Designing an antibody against a bacterial monooxygenase

A glutamate projects from a short beta strand of a monooxygenase from Pseudomonadota, the only charged residue in that stretch of the site. The strand, a long loop and a neighbouring helix form the main surface facing our binder, an antibody Fv.

Target sequence: MGFVIAQVNYDSDFQDGVARPDKIKTAEKRTEIPGFLWKIWLRDENAKRGGGLFLFKDRPSAEAWLAARANQTFHSAYSNITVELFDVDEELSRVSQAPLDAAAA

Starting antibody: VH: EVQLVQSGAEVKKPGESLKISCKGSGYDVNQRFLGWVRQMPGKGLEWMGMIYVGVGVTRYSPSFQGQVTISADKSITTAYLQWSSLKASDTAMYYCARQYDLPGIPVLDPWGQGTLVTVSS VL: DIVMTQTPLSSPVTLGQPASISCRSSQSVVNEYGYTFLSWLQQRPGQPPRLLIYKVSNRFSGVPDRFSGSGAGTDFTLKISRVEAEDVGVYYCMQNLEAPWTFGGGTKVEIK

Folding the sequences together gives this model.
């Protein structure tokens, strides 16, 4: 099983005028992405940095998601967006209790 | 310094193959999309597609799907545009451009200097 | 595909006078959150395009304040308040709400 993390990082001042209900709606839409398992949303308001760690069940799912982003501009005030894909070291991650079976959670 | 440096001008005959390059430096090339844009002589700009350099994931304009191949070599932060069989109608200036996200919108900036491709009998 | 239509095709302008360029999209370029995916590029003779204005009215870094953008929905305008010799070139509007990303046909600004 070849889990993949998409690590997304960006700049944000977290004062973009997008209402919290619209951001929650965005988070709900993430669960509809094929092969998506979960996302950890990241923020550091003092450093004006944000991001996300997306867990995908496999590399084709993560790559399909990345390809779809080429067609869909992100709607927030985020800037300087970068994405890296990492294969998950499953053995070490399970030993350190990573929630790789989060589809059941 | 953010730079996109393209390969030099090409003069080709119909039916020949060609691969032109765009090397990025001074930024996180492997963590962003890079786009290709065609400009036919005396004409406007046409978005051909884009590639995520570090992974090789591509998106093509329907007008160019199957007409060209976009690829990359992440180890040298270089994207490529390739034809297996050139046509006279492929005569154009070809630009690469970095996709960069400004607040609320991605943009193309900077652009490479362009690669002039001339295809004639 | 979203078609971007620019007018005029050519805009000869006396040095120091204003220029105004129109761009119309065949459909809305505004997403569900109200962001408008409209940019303006400048291409000087013999040079690659460069970004001038993003998101309708935001000047990109290093762009003089004589350039301004406006508009909403499907109708957009780029204005140059006082044309200088270095402003000669072709101006393009561009949408990237959806792929394929599309450009207007261009407007040539020249000094008469």
């Amino acid at each position: 099983m070849g889990f993949v993390i998409a690590q997304v990082n960006y700049d944000s001042d977290f004062q973009d005028g997008v209402a919290r209900p619209d951001k929650i709606k965005t988070a709900e839409k993430r669960t509809e992405i094929p092969g998506f398992l979960w996302k950890i949303w990241l923020r550091d308001e003092n450093a004006k940095r944000g991001g996300g760690l997306f867990l995908f069940k496999d590399r084709p799912s993560a790559e399909a998601w990345l390809a779809a982003r080429a067609n869909q501009t992100f709607h927030s005030a985020y800037s300087n967006i970068t994405v890296e894909l990492f294969d998950v070291d499953e053995e070490l991650s399970r030993v350190s209790q990573a929630p790789l079976d989060a589809a059941a959670a | 310094e953010v730079q996109l440096v393209q390969s030099g001008a090409e003069v080709k005959k119909p039916g020949e193959s060609l691969k032109i390059s765009c090397k990025g430096s001074g930024y996180d090339v492997n963590q962003r999309f890079l786009g290709w844009v065609r400009q036919m002589p005396g004409k406007g700009l046409e978005w051909m597609g884009m590639i995520y350099v570090g992974v090789g994931v591509t998106r093509y304009s329907p007008s160019f799907q199957g007409q060209v191949t976009i690829s990359a070599d992440k180890s040298i932060t270089t994207a490529y545009l390739q034809w297996s069989s050139l046509k006279a109608s492929d005569t154009a200036m070809y630009y690469c451009a970095r996709q960069y996200d400004l607040p609320g919108i991605p943009v193309l900036d900077p652009w490479g200097q362009g690669t002039l491709v001339t295809v004639s009998s | 595909d979203i078609v971007m239509t620019q007018t005029p095709l050519s805009s000869p302008v006396t040095l120091g006078q204003p220029a105004s360029i129109s761009c119309r999209s065949s459909q809305s370029v505004v997403n569900e959150y109200g962001y408008t995916f409209l940019s303006w590029l400048q291409q000087r003779p013999g040079q690659p395009p460069r970004l001038l204005i993003y998101k309708v009215s935001n000047r990109f870094s290093g762009v003089p304040d004589r350039f301004s953008g406006s508009g909403a929905g499907t109708d957009f305008t780029l204005k140059i308040s006082r044309v200088e010799a270095e402003d000669v070139g072709v101006y393009y509007c561009m949408q990237n709400l959806e792929a394929p990303w599309t450009f207007g046909g261009g407007t040539k600004v020249e000094i008469k």

Nothing here is measured: both structures and outcomes come from computer prediction. Antibody residues carry H: or L: for the heavy or light chain, target residues have no prefix, and numbering runs sequentially along each chain. Each variant is compared with the parent sequence, the best design so far, and its replacements are carried forward only if it improves on that parent.

1. Do H:Val57Met, H:Gly104Ala and H:Pro106Gln make the antibody less effective at binding? Prediction: yes, much less effective. In the parent, H:Val57 rests against Glu63 and Ala67 on the helix, H:Gly104 forms a backbone hydrogen bond with Ser76, and H:Pro106 meets Thr73. The variant has no reliable placement on the target. All three side chains grow, so crowding is plausible, but none can be singled out.

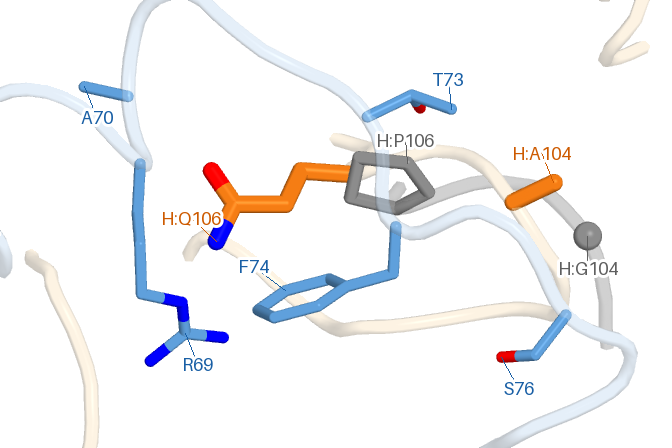
H:Gly104Ala and H:Pro106Gln near Thr73 and Ser76, with old side chains gray, new ones orange and target residues blue. Throughout, dashed lines are the polar contacts of just the one model drawn; the text follows the consensus of the predictions, so the two can differ.

2. Are H:Asp101Asn and H:Pro106Ile likely to harm binding? Prediction: yes, likely harmful. H:Asn101 keeps the backbone bond to Asn80 and the contact with Ile81 but leaves Ser79. H:Ile106 only grazes the loop where proline sat against Thr73, and H:Arg59 loses Ala70. Poorer packing may explain the decline.

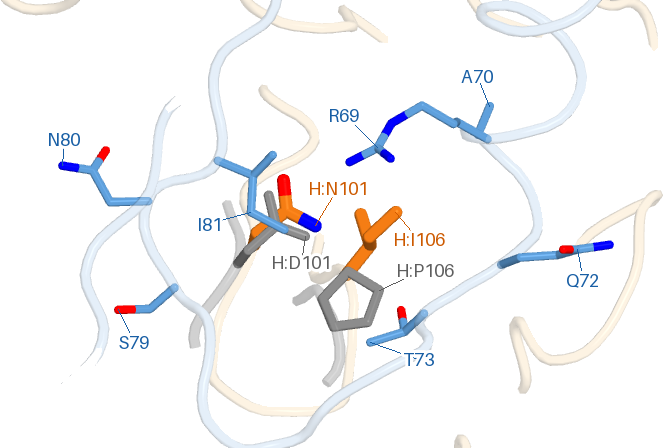
H:Asp101Asn and H:Pro106Ile with Thr73, Ser79, Asn80 and Ile81.

3. Tighter or looser binding after H:Gln31Asn and H:Tyr100Asn? Prediction: looser. H:Gln31 lies along the target strand, touching Thr82 and hydrogen bonding to Glu84 and the Val83 backbone. Asparagine, one carbon shorter, retains only Thr82. H:Asn100 also gives up the tyrosine's contact with Asn80, so either replacement could be responsible.

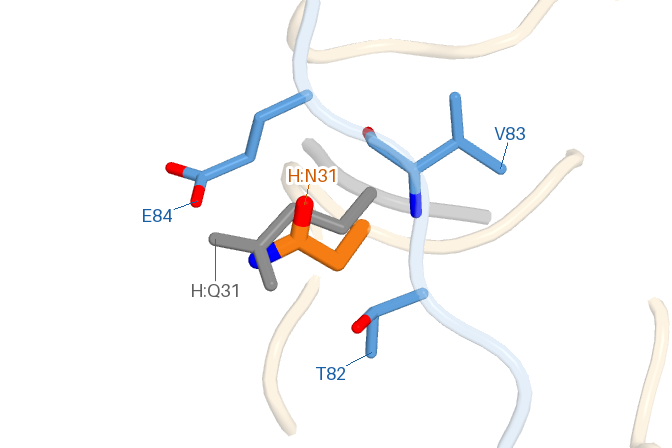
H:Gln31Asn beside Thr82, Val83 and Glu84.

4. Does H:Asp101Tyr render the binder less effective? Prediction: yes, less effective. Tyrosine keeps the aspartate's contacts and adds Phe74. Elsewhere, however, H:Gln31 loses its backbone bond to Val83, H:Arg59 leaves Ala70 and H:Tyr100 leaves Asn80. Accommodating the large ring seems to disturb the wider interface.

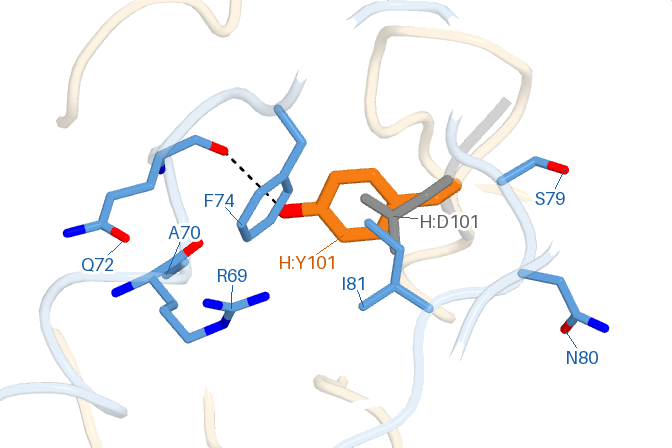
H:Asp101Tyr with Phe74, Ser79, Asn80 and Ile81.

5. Is pairing H:Gln31Asn with H:Leu102Ala likely to harm binding? Prediction: yes, likely harmful. H:Asn31 again holds only Thr82, and H:Ala102 drops the leucine's faint touch on Tyr78 and Ser79. The antibody gains contacts on the helix, but H:Tyr100 and H:Pro103 lose theirs with Asn80 and Ser79. The repeated retreat from the strand suggests that position H:31 matters.

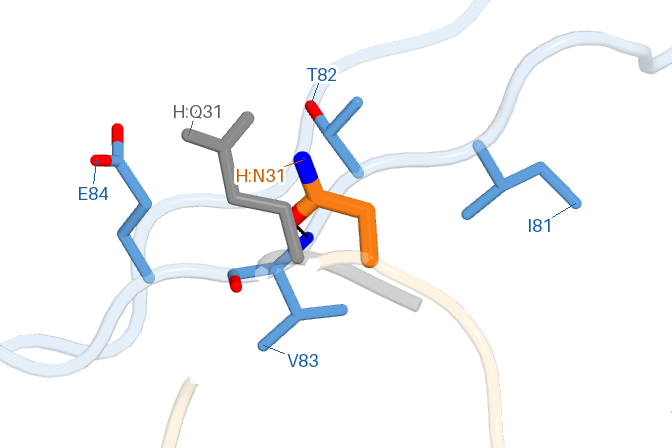
H:Gln31Asn alongside target residues Ile81 through Glu84.

6. Tighter or looser binding after H:Gln31Lys and H:Met50Ile? Prediction: tighter. Lysine preserves the strand packing and the Val83 backbone bond, while its positive charge turns the hydrogen bond with Glu84 into a salt bridge. H:Ile50 touches Ala70, as methionine did. The charge pair is an appealing explanation, though it is not tested alone. Both replacements enter the parent sequence.

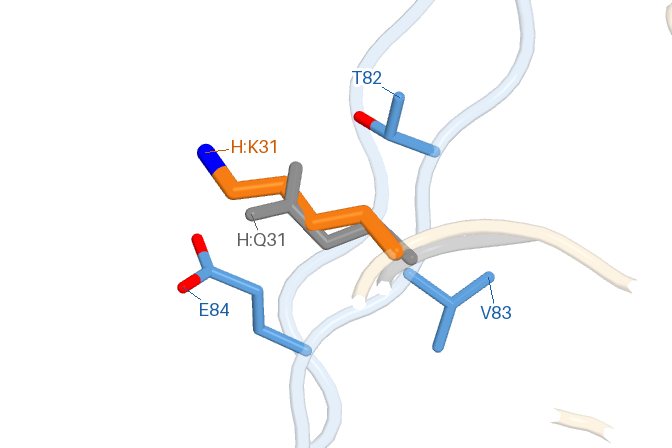
H:Gln31Lys beside Thr82, Val83 and Glu84.

7. Do H:Arg32Ser, H:Phe33Trp and H:Tyr52Glu make binding less effective? Prediction: yes, far less effective. The parent's H:Arg32 hydrogen bonds to Asn80 and the Ile81 backbone, H:Phe33 covers Leu66 and Ala70, and H:Tyr52 meets Leu66 and Val83. No convincing complex emerges for the variant. Serine may be too short to replace arginine, and glutamate would put a charge against hydrophobic residues.

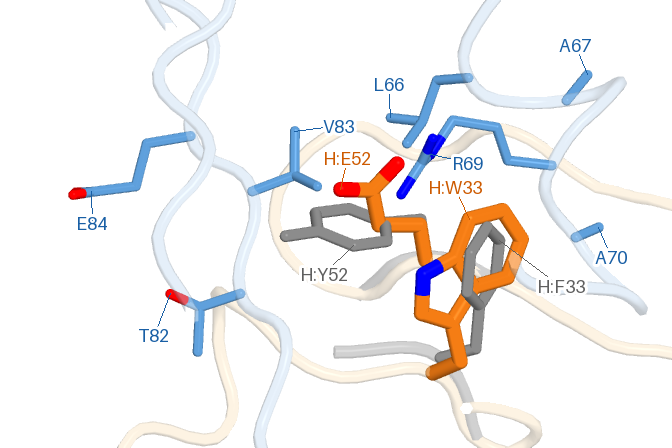
H:Phe33Trp and H:Tyr52Glu, overlaid on the parent's pose, near Leu66, Ala70 and Val83.

8. Is L:Ala99Leu likely to harm binding? Prediction: no, likely beneficial. Alanine scarcely reaches Asn71, whereas leucine settles against it, apparently filling spare room beside the loop. H:Arg59 also gains packing and a hydrogen bond at Ala67. This lone replacement earns the credit and joins the parent sequence.

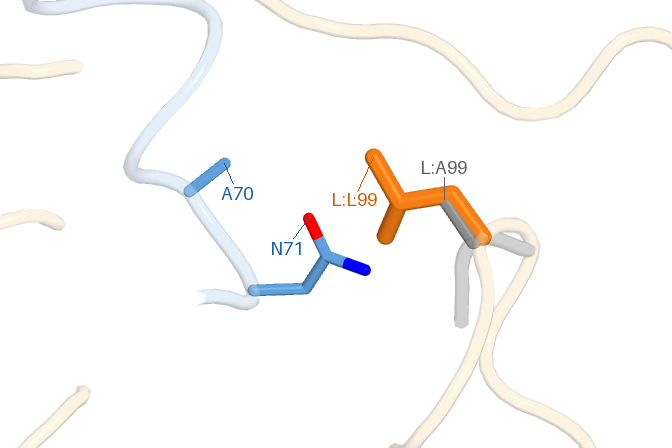
L:Ala99Leu next to Ala70 and Asn71.

9. Tighter or looser binding after L:Tyr33Phe? Prediction: neither, really. Tyrosine brushes Thr26, Thr73 and Phe74, while phenylalanine lies against Phe74 and His75. The hydroxyl appears dispensable, but removing it brings no clear gain, so tyrosine stays.

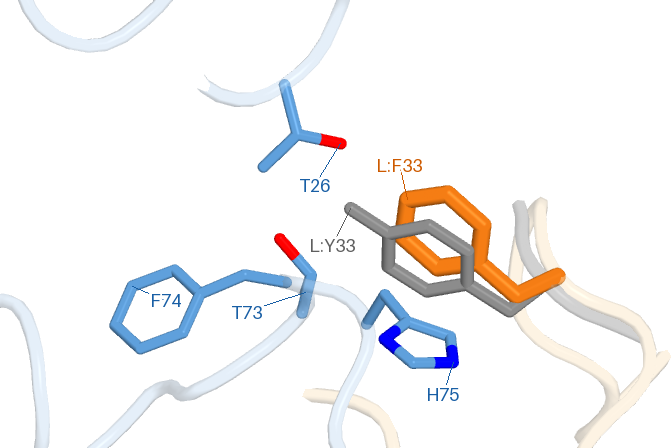
L:Tyr33Phe with Thr26, Thr73, Phe74 and His75.

10. Do H:Ile50Met, H:Tyr52Leu and H:Asp101Asn render the binder less effective? Prediction: no, more effective. The restored methionine still touches Ala70, and H:Asn101 keeps the aspartate's contacts from Ser79 to Ile81. H:Leu52 stays on Val83 but loses Leu66 and the tyrosine's hydrogen bond, while H:Val55 leaves Glu63 and Leu66. These contacts do not explain the gain. All three replacements are carried forward.

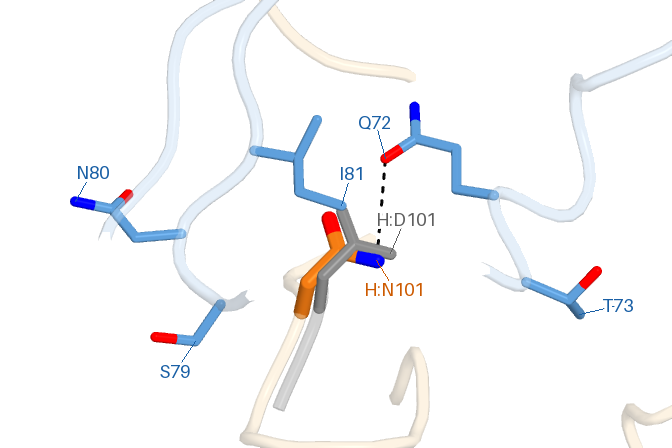
H:Asp101Asn near Ser79, Asn80 and Ile81.

11. Is H:Ile105Thr likely to harm binding? Prediction: no, likely neutral. Neither side chain makes lasting contact with the target, which may be why the change matters little. H:Asn101 picks up a hydrogen bond to the Ile81 backbone without evident benefit, and the parent sequence stands.

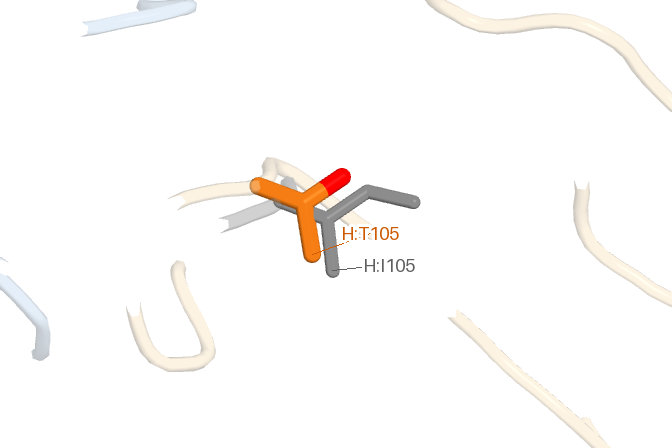
H:Ile105Thr, with no target residue near enough to draw.

12. Tighter or looser binding after H:Pro106Ile? Prediction: about the same. Proline skims Asn71 and Gln72, and isoleucine skims Ala70 and Asn71, while H:Gln99 loses its hydrogen bond to Ala70. Proline stays. Both replacements from variant 2 are now present without its penalty, suggesting that their effect depends on the surrounding sequence.

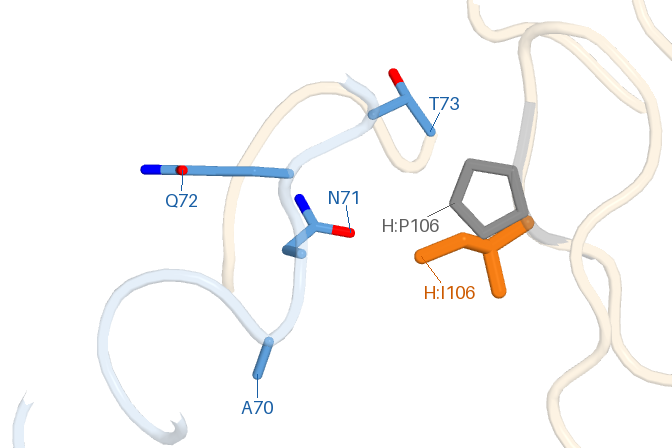
H:Pro106Ile beside target residues Ala70 through Thr73.

13. Does H:Phe33Trp make binding less effective? Prediction: no, about equally effective. The larger ring keeps Ala70 and trades Gln72 for Leu66, which H:Val57 in turn releases. The exchanges appear to cancel, and phenylalanine is retained. This hints that the other replacements drove the decline in variant 7, although the parent differed.

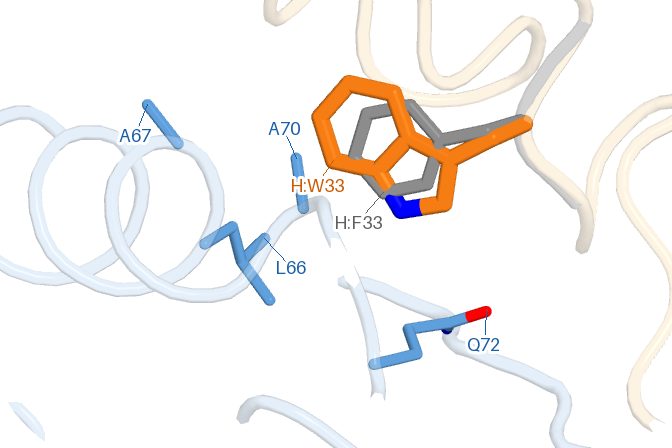
H:Phe33Trp with Leu66, Ala67, Ala70 and Gln72.

14. Are H:Arg32Val, H:Phe33Val and H:Gly104Ala likely to harm binding? Prediction: yes, likely very harmful. The variant cannot be placed with confidence. Valine lacks both the arginine's polar reach toward Asn80 and Ile81 and the ring that covered Ala70 and Gln72. Alanine might also strain the backbone where H:Gly104 bonds to Ser76, but these effects cannot be separated.

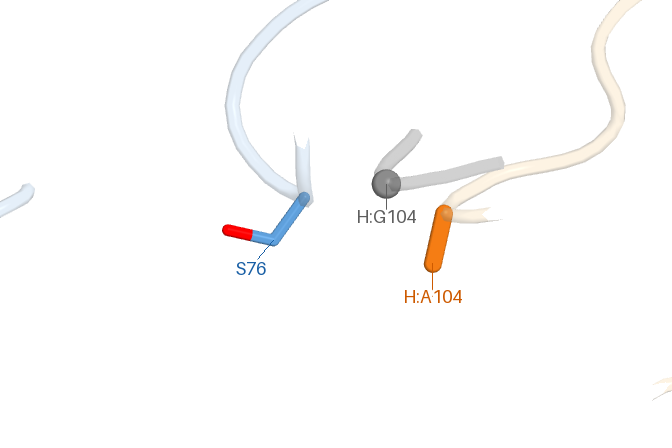
H:Gly104Ala next to Ser76.

15. Tighter or looser binding after H:Lys31Asn, L:Tyr33Asp and L:Phe37Glu? Prediction: much looser. The lysine that paired with Glu84 is gone, and acids replace the light-chain rings that leaned on His75 and Thr73. Lost charge pairing and packing are plausible causes, though there is no trustworthy pose to inspect.

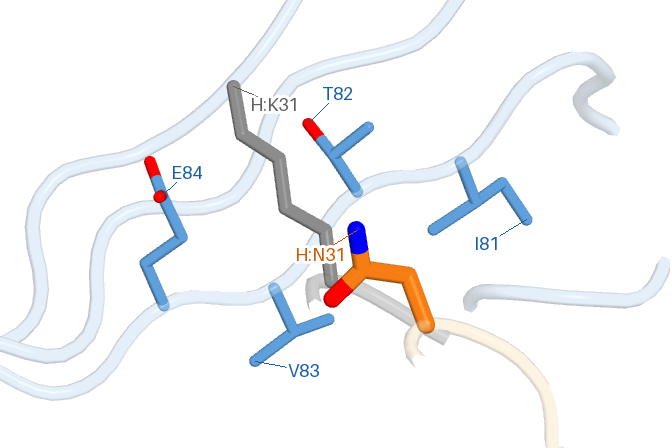
H:Lys31Asn alongside target residues Ile81 through Glu84.

16. Do H:Lys31Glu, H:Phe33Pro and H:Pro103Val render the binder less effective? Prediction: yes, far less effective. The modelled complex is too uncertain to read. Glutamate could repel Glu84, proline cannot reproduce the aromatic surface over Ala70 and Gln72, and valine may reshape the antibody loop where H:Pro103 met Ser79.

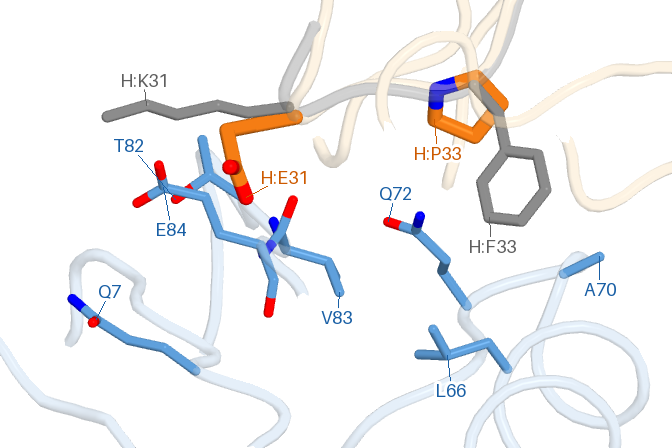
H:Lys31Glu and H:Phe33Pro, overlaid on the parent's pose, near Ala70, Gln72 and Glu84.

17. Are H:Lys31Asn, H:Gln99Met and L:Trp101Tyr likely to harm binding? Prediction: yes, likely very harmful. Here H:Asn31 keeps the strand packing and the Val83 bond, but the salt bridge disappears. H:Met99 exchanges a hydrogen bond to the Ala70 backbone for contact with Phe74, while L:Tyr101 packs and hydrogen bonds with Asn71 as tryptophan did. The lost polar interactions may account for the drop.

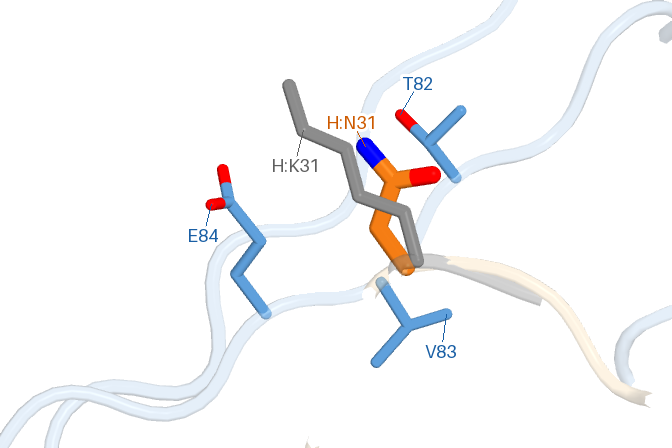
H:Lys31Asn beside Thr82, Val83 and Glu84.

18. Tighter or looser binding after H:Val57His, H:Pro103His and H:Pro106Ser? Prediction: much looser. In the parent, H:Val57 nestles against Glu63, Leu66 and Ala67, H:Pro103 touches Ser79, and H:Pro106 grazes Asn71 and Gln72. The variant finds no dependable arrangement. Histidine may crowd the helix, and removing both prolines may make the antibody loop too flexible.

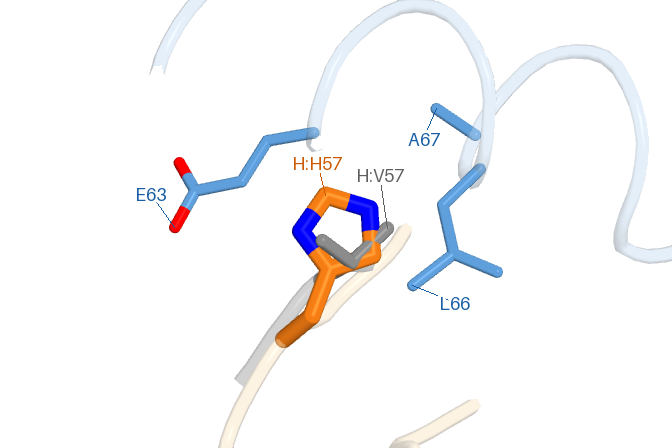
H:Val57His with Glu63, Leu66 and Ala67.

The best design overall is variant 10, predicted to bind far better than the start, with a confidently modelled interface. It carries H:Gln31Lys, H:Tyr52Leu, H:Asp101Asn and L:Ala99Leu.

Final antibody: VH: EVQLVQSGAEVKKPGESLKISCKGSGYDVNKRFLGWVRQMPGKGLEWMGMILVGVGVTRYSPSFQGQVTISADKSITTAYLQWSSLKASDTAMYYCARQYNLPGIPVLDPWGQGTLVTVSS VL: DIVMTQTPLSSPVTLGQPASISCRSSQSVVNEYGYTFLSWLQQRPGQPPRLLIYKVSNRFSGVPDRFSGSGAGTDFTLKISRVEAEDVGVYYCMQNLELPWTFGGGTKVEIK

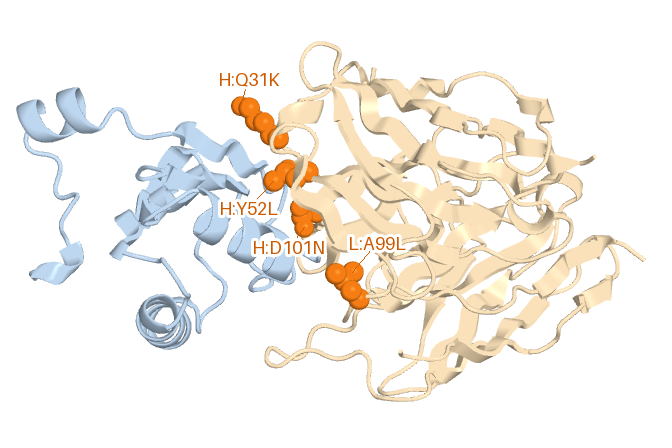
The whole final complex, with the target pale blue, the antibody pale orange and side chains that differ from the start as orange spheres.

What does this target want from a binder? Along the strand, the predictions favor a long, positive side chain at H:31, pairing with Glu84 while its backbone bonds to Val83. Beside Asn71 they favor leucine over alanine at L:99, the only gain traced to a single replacement. Hydrophobic residues at H:33, H:50, H:52 and H:57 cover the helix and strand, with either phenylalanine or tryptophan serving at H:33. The target loop is held by hydrogen bonds from H:Arg32, H:Gln99, H:Asn101 and H:Gly104, and by light-chain aromatic rings.

The predictions argue directly against tyrosine at H:101. From combined replacements only, they also discourage asparagine or glutamate at H:31, small residues at H:32, larger ones at H:57 and H:104, loss of H:Pro103, and acids in place of the interface's aromatic rings.